Target, the protein ApaG: MDVSQPRIQIQVHTKYVEEQSNPELARYIFAYIITIKNHSSESVQLLSRRWLITDANGKQISVEGDGVVGQQPFIDAGDEYTYSSGTALDTPVGVMQGQYIMHDAQGKEFVVEIEPFRLAVPNILN

Starting binder, a nanobody (VHH): QVQLVETGGGLVQPGGSLRLSCTASGFSSSPSEWTWYRQAPGKQRELVAVIITVLGTTNYTDSVRGRFTISRDNTKNMVYLQMNSLKPEDTAVYYCNVFGTRSWGQGTQVTVSS

Co-folded model of the target and the binder:
């Protein structure tokens, strides 16, 4: 039996939010902007997110919850969905990675991996 | 233990105003995404408003846009929902939530008399 999942592409852009950060208190705020592209022939629905956030000291925080910014959007065939959110790190560099939990057009659950992406204050060496 | 507490509901006449408050506790860091939902009897819980703290952006469901305002107190883990020009169809239990939990508070009842 040949089983395939809808082809979903994830693009991530990040930004250090200096105006909300306070390095003296080890508080580094980052925005991330994510575009989810549905390259399949059918509609999909985004249900929930799981994040693993690793700071420069190796501390890991897991966060998960339903929806994306209060919604569980349907993404039509060939279409895309963009959202923005943010997180705080205790260090000027860290990594985020995770999963989207989705439904295909028949209501079957599938998982989309989000490859690790870096969060960094600009001009940080090493 | 994540806890969400909603307050400020009540009985109001059409055209009136209410201000709802939500506190969140039990998080290791300040939540970045706050939402208000509402649920009328026999209906599914629906989105009302959202605020993303890192970007300061807000959004609203169409039926409340221009009448409701979500805001946040940056010095406290609190958000507010200012509800103006209330209509009978706004009658519901209002809940707040944050990204990072699947727990819900008890909500606060808003009743707009017809």
């Amino acid at each position: 039996m040949d089983v395939s999942q809808p082809r979903i592409q994830i693009q991530v852009h990040t930004k250090y939010v200096e105006e909300q950060s306070n390095p003296e208190l080890a508080r580094y705020i980052f925005a991330y902007i994510i575009t989810i592209k549905n390259h399949s022939s059918e509609s999909v629905q985004l249900l929930s997110r799981r994040w693993l956030i690793t700071d420069a000291n190796g501390k890991q925080i897991s966060v998960e919850g339903d929806g994306v910014v209060g919604q569980q959007p349907f993404i039509d065939a060939g279409d895309e969905y963009t959202y923005s959110s943010g997180t705080a790190l205790d260090t000027p560099v860290g990594v985020m990675q995770g999963q989207y939990i989705m439904h295909d057009a028949q209501g079957k659950e599938f998982v989309v991996e989000i490859e690790p992406f870096r969060l960094a204050v600009p001009n940080i060496l090493n | 233990q994540v806890q969400l507490v909603e307050t400020g509901g009540g009985l109001v006449q059409p055209g009136g105003s209410l201000r709802l408050s939500c506190t969140a506790s039990g998080f290791s860091s300040s939540p970045s995404e706050w939402t208000w939902y509402r649920q009328a009897p026999g209906k599914q819980r629906e989105l009302v408003a959202v605020i993303i703290t890192v970007l300061g952006t807000t959004n609203y469901t169409d039926s409340v846009r221009g009448r409701f305002t979500i805001s946040r107190d940056n010095t406290k883990n609190m958000v507010y929902l200012q509800m103006n020009s209330l209509k009978p169809e706004d009658t519901a239990v209002y809940y707040c939530n944050v990204f990072g939990t699947r727990s819900w508070g008890q909500g606060t009842q808003v009743t707009v008399s017809s």

The site is a largely β-strand surface of ApaG. It includes an exposed patch of small or nonpolar residues (I29, A31 and S84 to A88), a charged group (R49, E64 and D66) and a loop running from V68 to Q71. Residues are numbered sequentially along each chain, without an antibody numbering scheme, and every edit is in the binder. All structures here are modeled, so each effect on binding is a prediction rather than a measurement.

## Round 1: E33I and F99L

Together, E33I in CDR1 and F99L in CDR3 are predicted to be severely damaging, and the variant cannot be placed reliably on ApaG. In the starting design, binder E33 forms a salt bridge with target R49 and hydrogen bonds to target S85 and the V69 backbone. Binder F99 lies against target R49, W51 and V63 to G65. Isoleucine cannot supply the glutamate's polar interactions, a plausible cause, although the edits are not separated. The starting design remains the parent sequence.

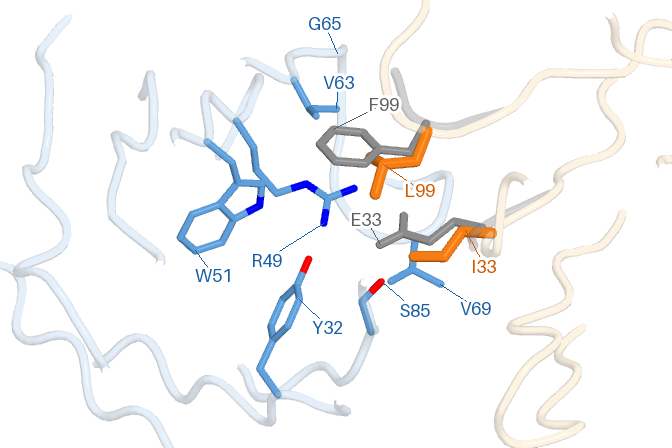
F99L and E33I laid onto the earlier pose near target R49, W51 and V69, with old side chains gray, new ones orange and target residues blue. Each close-up shows one of several predicted models, with close polar atoms joined by dashes; the discussion ignores those that don't recur across predictions.

## Round 2: L55P, T101A and R102F

With L55P in CDR2 and T101A and R102F in CDR3, the design ranks far lower and has no dependable pose. In the parent sequence, L55 contacts target A31, T101 grazes target E64, and R102 pairs with the acidic target residues E64 and D66. Phenylalanine removes that charge pairing and proline may distort CDR2, so either could contribute. None of the edits is kept.

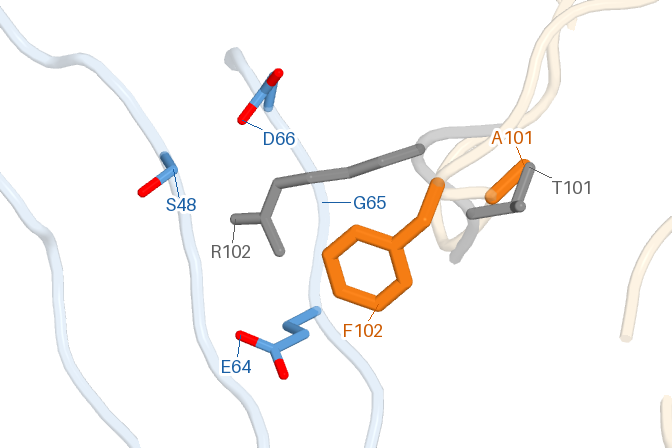
R102F and T101A laid onto the earlier pose beside target E64, G65 and D66.

## Round 3: L55S

The single edit L55S is predicted to be advantageous. Leucine rests against target A31, whereas serine only brushes target S84. Elsewhere, binder N59 gains contact with target V69 and a hydrogen bond to its backbone, while binder E33 loses both of these and binder S32 loses its bond to the target G86 backbone. This mixed exchange does not clearly explain the gain. The variant becomes the parent sequence.

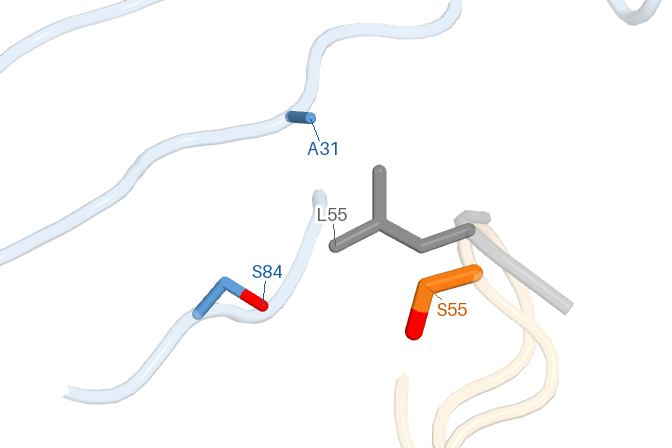
L55S with target A31 and S84.

## Round 4: S55L, G56N and F99N

Combining S55L, G56N and F99N is predicted to strengthen binding. The pose shifts, and the restored L55 covers target A31, S85 and G86. Binder N99 gives up the broad contact of phenylalanine but hydrogen bonds through its backbone to target R49. Position 56 makes no persistent contact before or after.

Binder E33 regains the target V69 backbone, and framework Y37 and L47 engage target G70 and Q71, while binder V54 leaves target V17, Q20 and A31. The benefit may come from this reseating as a whole and cannot be assigned to one edit. All three are carried forward.

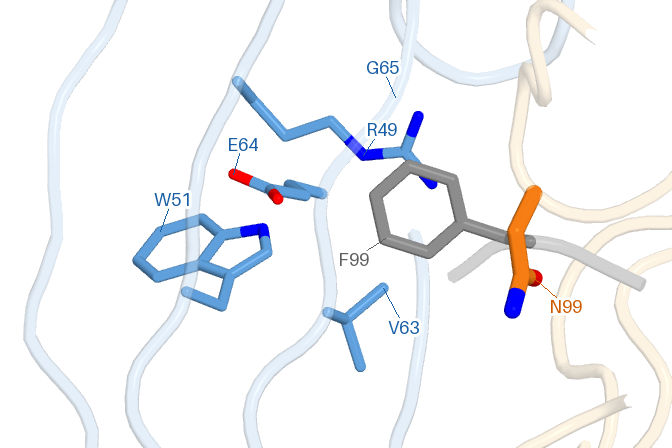
F99N with target R49, W51, V63, E64 and G65.

## Round 5: R102S

On its own, R102S is predicted to weaken binding greatly. The arginine lies along target D66 and forms a salt bridge with it, whereas the short, neutral serine makes no lasting contact. Three other interactions also disappear: binder E33 with the target V69 backbone, L55 with target A31, and N99 with target R49. The charge pair therefore appears to steady the wider interface, and R102 is retained.

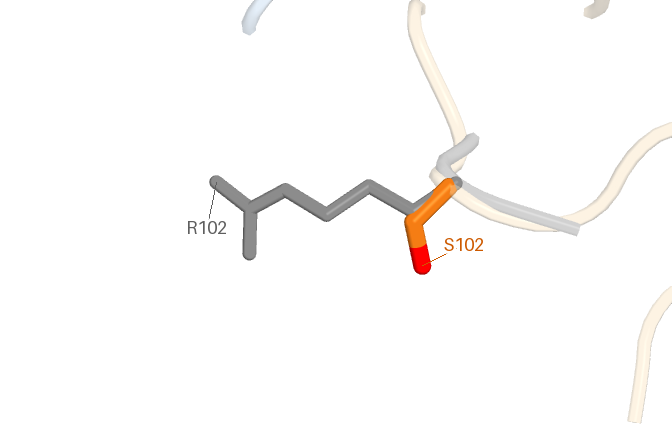
R102S with the old binder laid onto the new pose, where no target residue is close enough to be drawn.

## Round 6: E33K, V54H and G100R

The set E33K, V54H and G100R ranks far below the parent sequence, with no credible docked arrangement. Lysine puts a positive charge where binder E33 pairs with target R49. Histidine replaces a compact valine seated on target I29, G86 and T87, and arginine adds bulk where the binder G100 backbone bonds to that of target D66. Repulsion and crowding are both plausible, and the set is discarded.

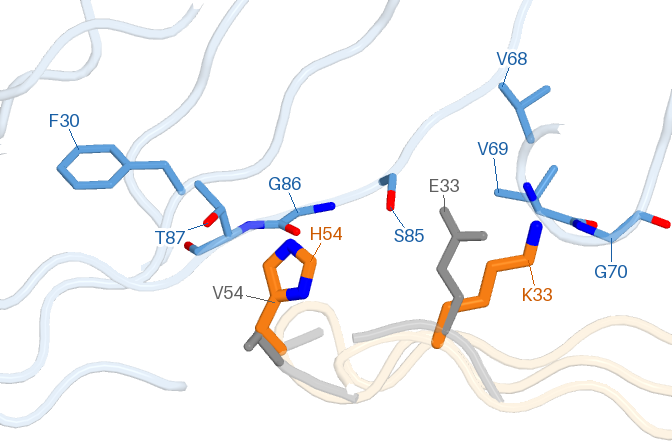
E33K and V54H laid onto the earlier pose near target V69, S85, G86 and T87.

## Round 7: S32A, L55W and N99R

Introducing S32A, L55W and N99R is predicted to be highly damaging. Binder A32 makes only a faint new contact with target G86. W55 keeps target A31 but trades S85 and G86 for V17. R99 hydrogen bonds to target S85 and G86, yet sits close to the like charge of target R49. The pose moves, and binder E33, Y37 and L47 lose interactions with the target V69 to Q71 loop. Bulk and repulsion may outweigh the new bonds, and the parent sequence stands.

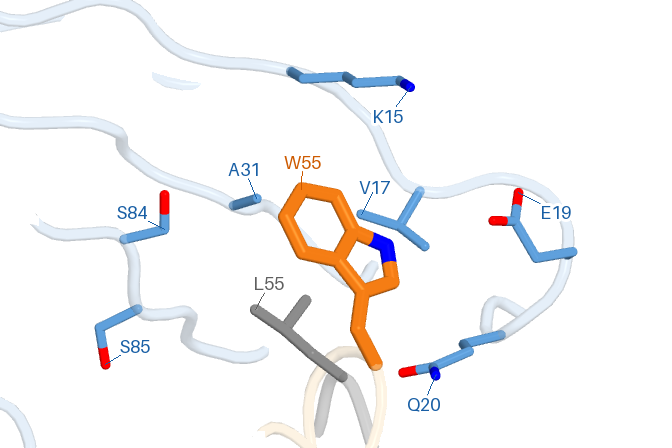
L55W with target V17, Q20, A31 and S85.

## Round 8: V50T and L55I

The CDR2 pair V50T and L55I is predicted to be tolerated, with an essentially unchanged rank. Threonine has only slight contact with target V69, against which valine sits closely. Isoleucine keeps target A31 and S85 but not G86. Both edits roughly preserve side-chain size, which may explain the neutral result. Neither is adopted.

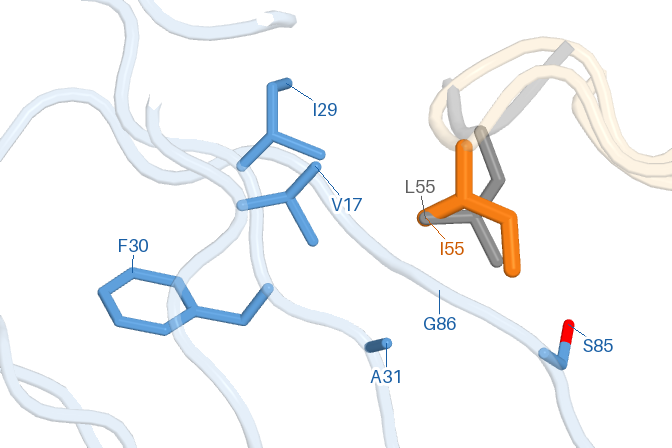
L55I with target I29, A31, S85 and G86.

## Round 9: V50R and V54W

The variant carrying V50R and V54W ranks much lower, and its position on the target is unresolved. In the parent sequence, V50 meets target V69, and V54 meets target I29, G86 and T87. A long charged residue and a large aromatic ring probably fit these close contacts poorly, though their separate effects are unknown. Both valines stay.

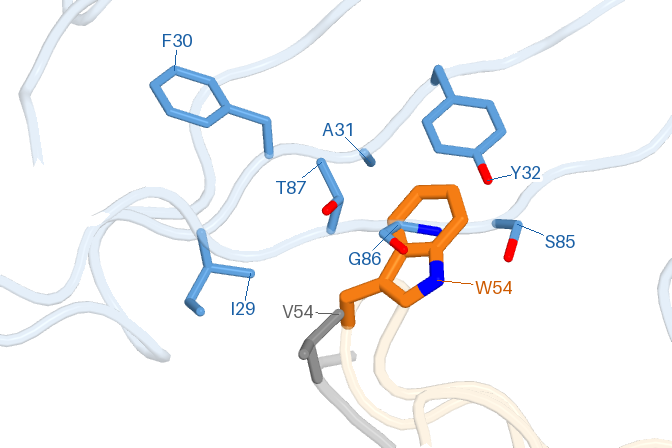
V54W laid onto the earlier pose near target I29, G86 and T87.

## Round 10: P31Q and S32T

In CDR1, P31Q with S32T is predicted to strengthen binding. Binder position 31 has no stable target contact before or after, and T32 adds only a light touch on target G86. Farther away, binder R102 gains a salt bridge to target E64 alongside the one to D66. An indirect adjustment of the loops is possible, but the local contacts explain little. Both edits enter the parent sequence.

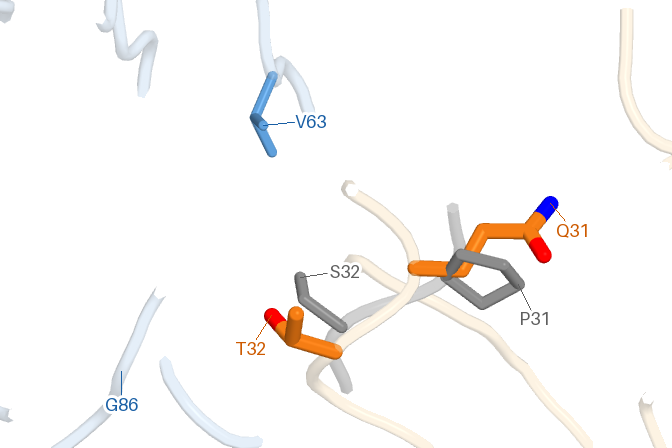
P31Q and S32T with target V63 and G86.

## Round 11: V50L and I52T

Pairing V50L with I52T is predicted to weaken binding substantially. Binder L50 still contacts target V69. At position 52, isoleucine spans target V69 and S85, whereas the smaller, polar threonine just reaches S85. Binder Y37 loses its close contact with target G70, although binder Q31 picks up target I53 and T87. Reduced nonpolar cover over target V69 is a reasonable explanation, but a cost from L50 is not excluded. The pair is dropped.

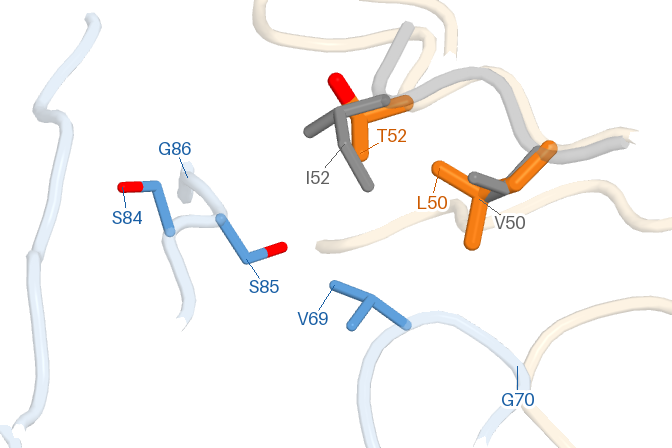
I52T and V50L with target V69, G70 and S85.

## Round 12: S29M, L55Y and G100N

Together, S29M, L55Y and G100N rank far lower than the parent sequence. Binder residue 29 swaps a marginal contact with target I61 for one with A88. Y55 leaves target A31, S85 and G86 for V17. N100 meets target G65 and bonds to the D66 backbone, but the glycine's backbone-to-backbone bond is gone. In the altered pose, binder E33 loses target V69 and S85, suggesting that the larger side chains displace the binder. None is carried forward.

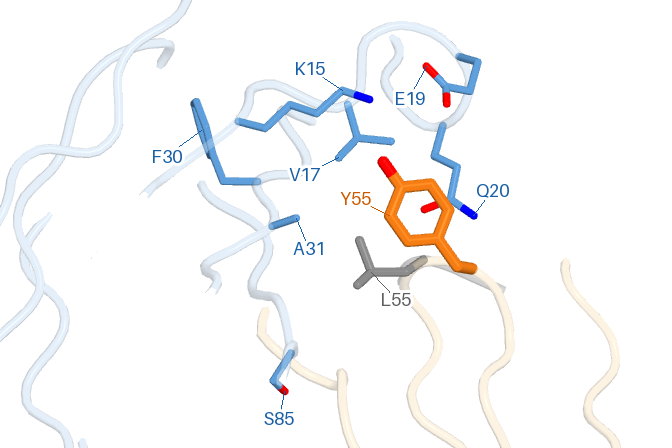
L55Y with target V17, Q20, A31 and S85.

## Round 13: L55F

Alone, L55F is predicted to be damaging. Phenylalanine keeps target A31 and S85 but loses G86, which binder T32 now contacts and hydrogen bonds. Binder Y37 no longer rests against target G70. Isoleucine also gives up G86 in round 8 with no evident penalty, so the bulk of the ring is the likelier cause. Leucine is retained.

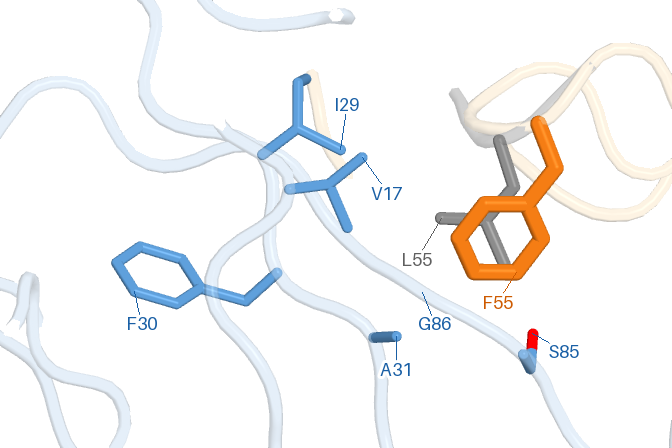
L55F with target I29, A31, S85 and G86.

## Round 14: S30N and N99D

The edits S30N and N99D are predicted to be tolerated, ranking about level with the parent sequence. Binder S30 skims target I61 and V63, whereas N30 sits against I61 and hydrogen bonds to target T87. D99 preserves the contact with target V63 and the backbone hydrogen bond to R49, consistent with a bond that does not need the side-chain amide. The added charge yields no salt bridge, and the parent sequence is unchanged.

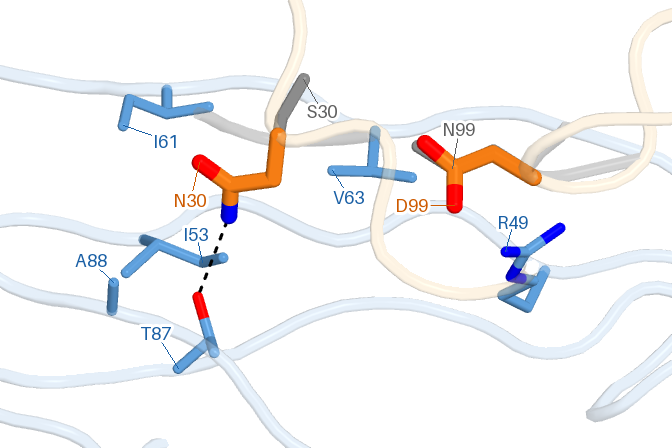
N99D and S30N with target R49, I61, V63 and T87.

## Round 15: L55F and R102G

When L55F is joined by R102G, the design ranks much lower. Binder F55 contacts target A31, S84 and S85 but not G86, and glycine forfeits the salt bridges to target E64 and D66. The pose changes, and binder Y37 loses its close fit to target G70. The drop exceeds that for L55F alone, which points to loss of the arginine, in agreement with round 5. Neither edit is kept.

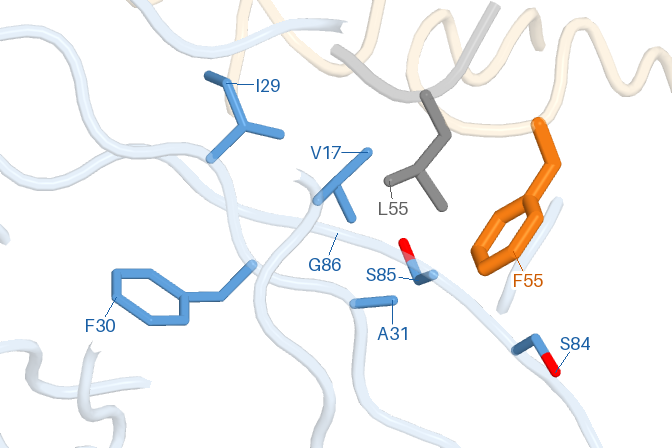
L55F with target A31, S84, S85 and G86.

## Round 16: I52M

The edit I52M is predicted to weaken binding. Methionine contacts target V69 and S85 just as isoleucine does, but neighboring binder V50 loses target V69, while binder Q31 gains target T87. A flexible, unbranched side chain may support this nonpolar cluster less well than a β-branched one. I52 stays.

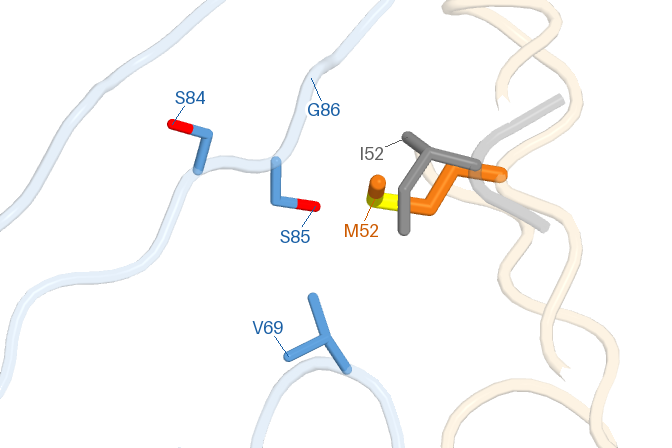
I52M with target V69, S84, S85 and G86.

## The final design and what ApaG favors

The best design is the parent sequence from round 10: QVQLVETGGGLVQPGGSLRLSCTASGFSSSQTEWTWYRQAPGKQRELVAVIITVLNTTNYTDSVRGRFTISRDNTKNMVYLQMNSLKPEDTAVYYCNVNGTRSWGQGTQVTVSS

It differs from the start by P31Q, S32T, G56N and F99N, ranks far higher, and has a confidently predicted interface.

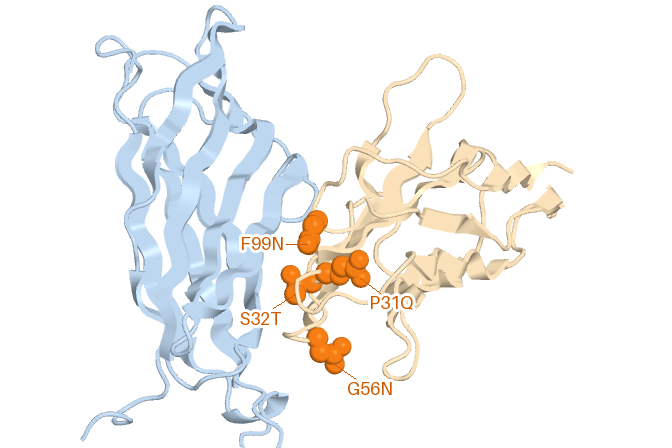
The final complex, with ApaG pale blue, the binder pale orange and the side chains that differ from the start as orange spheres.

The predictions favor two complementary charges on the binder: arginine at 102 for target E64 and D66, and glutamate at 33 for target R49, with hydrogen bonds to target V69 and S85. The case for R102 is the firmer, because E33 is only ever changed alongside other residues. Binder N99 and G100 add backbone hydrogen bonds to target R49 and D66. Asparagine or aspartate suits position 99, and glycine is the safest choice at 100.

The rest of the interface favors compact aliphatic side chains. Binder V50 and I52 cover target V69, while V54 and L55 lie across the patch formed by target I29, A31 and S85 to T87. Framework Y37 and L47 hold the target loop at G70 and Q71. Position 55 has some latitude, with serine favorable in the starting background and isoleucine tolerated alongside V50T.

The models argue against removing R102, replacing I52 or placing an aromatic ring at 55. On the weaker evidence of combined edits, they also disfavor bulky residues at 50, 54 and 100, and a positive charge at 33 or 99, close to target R49.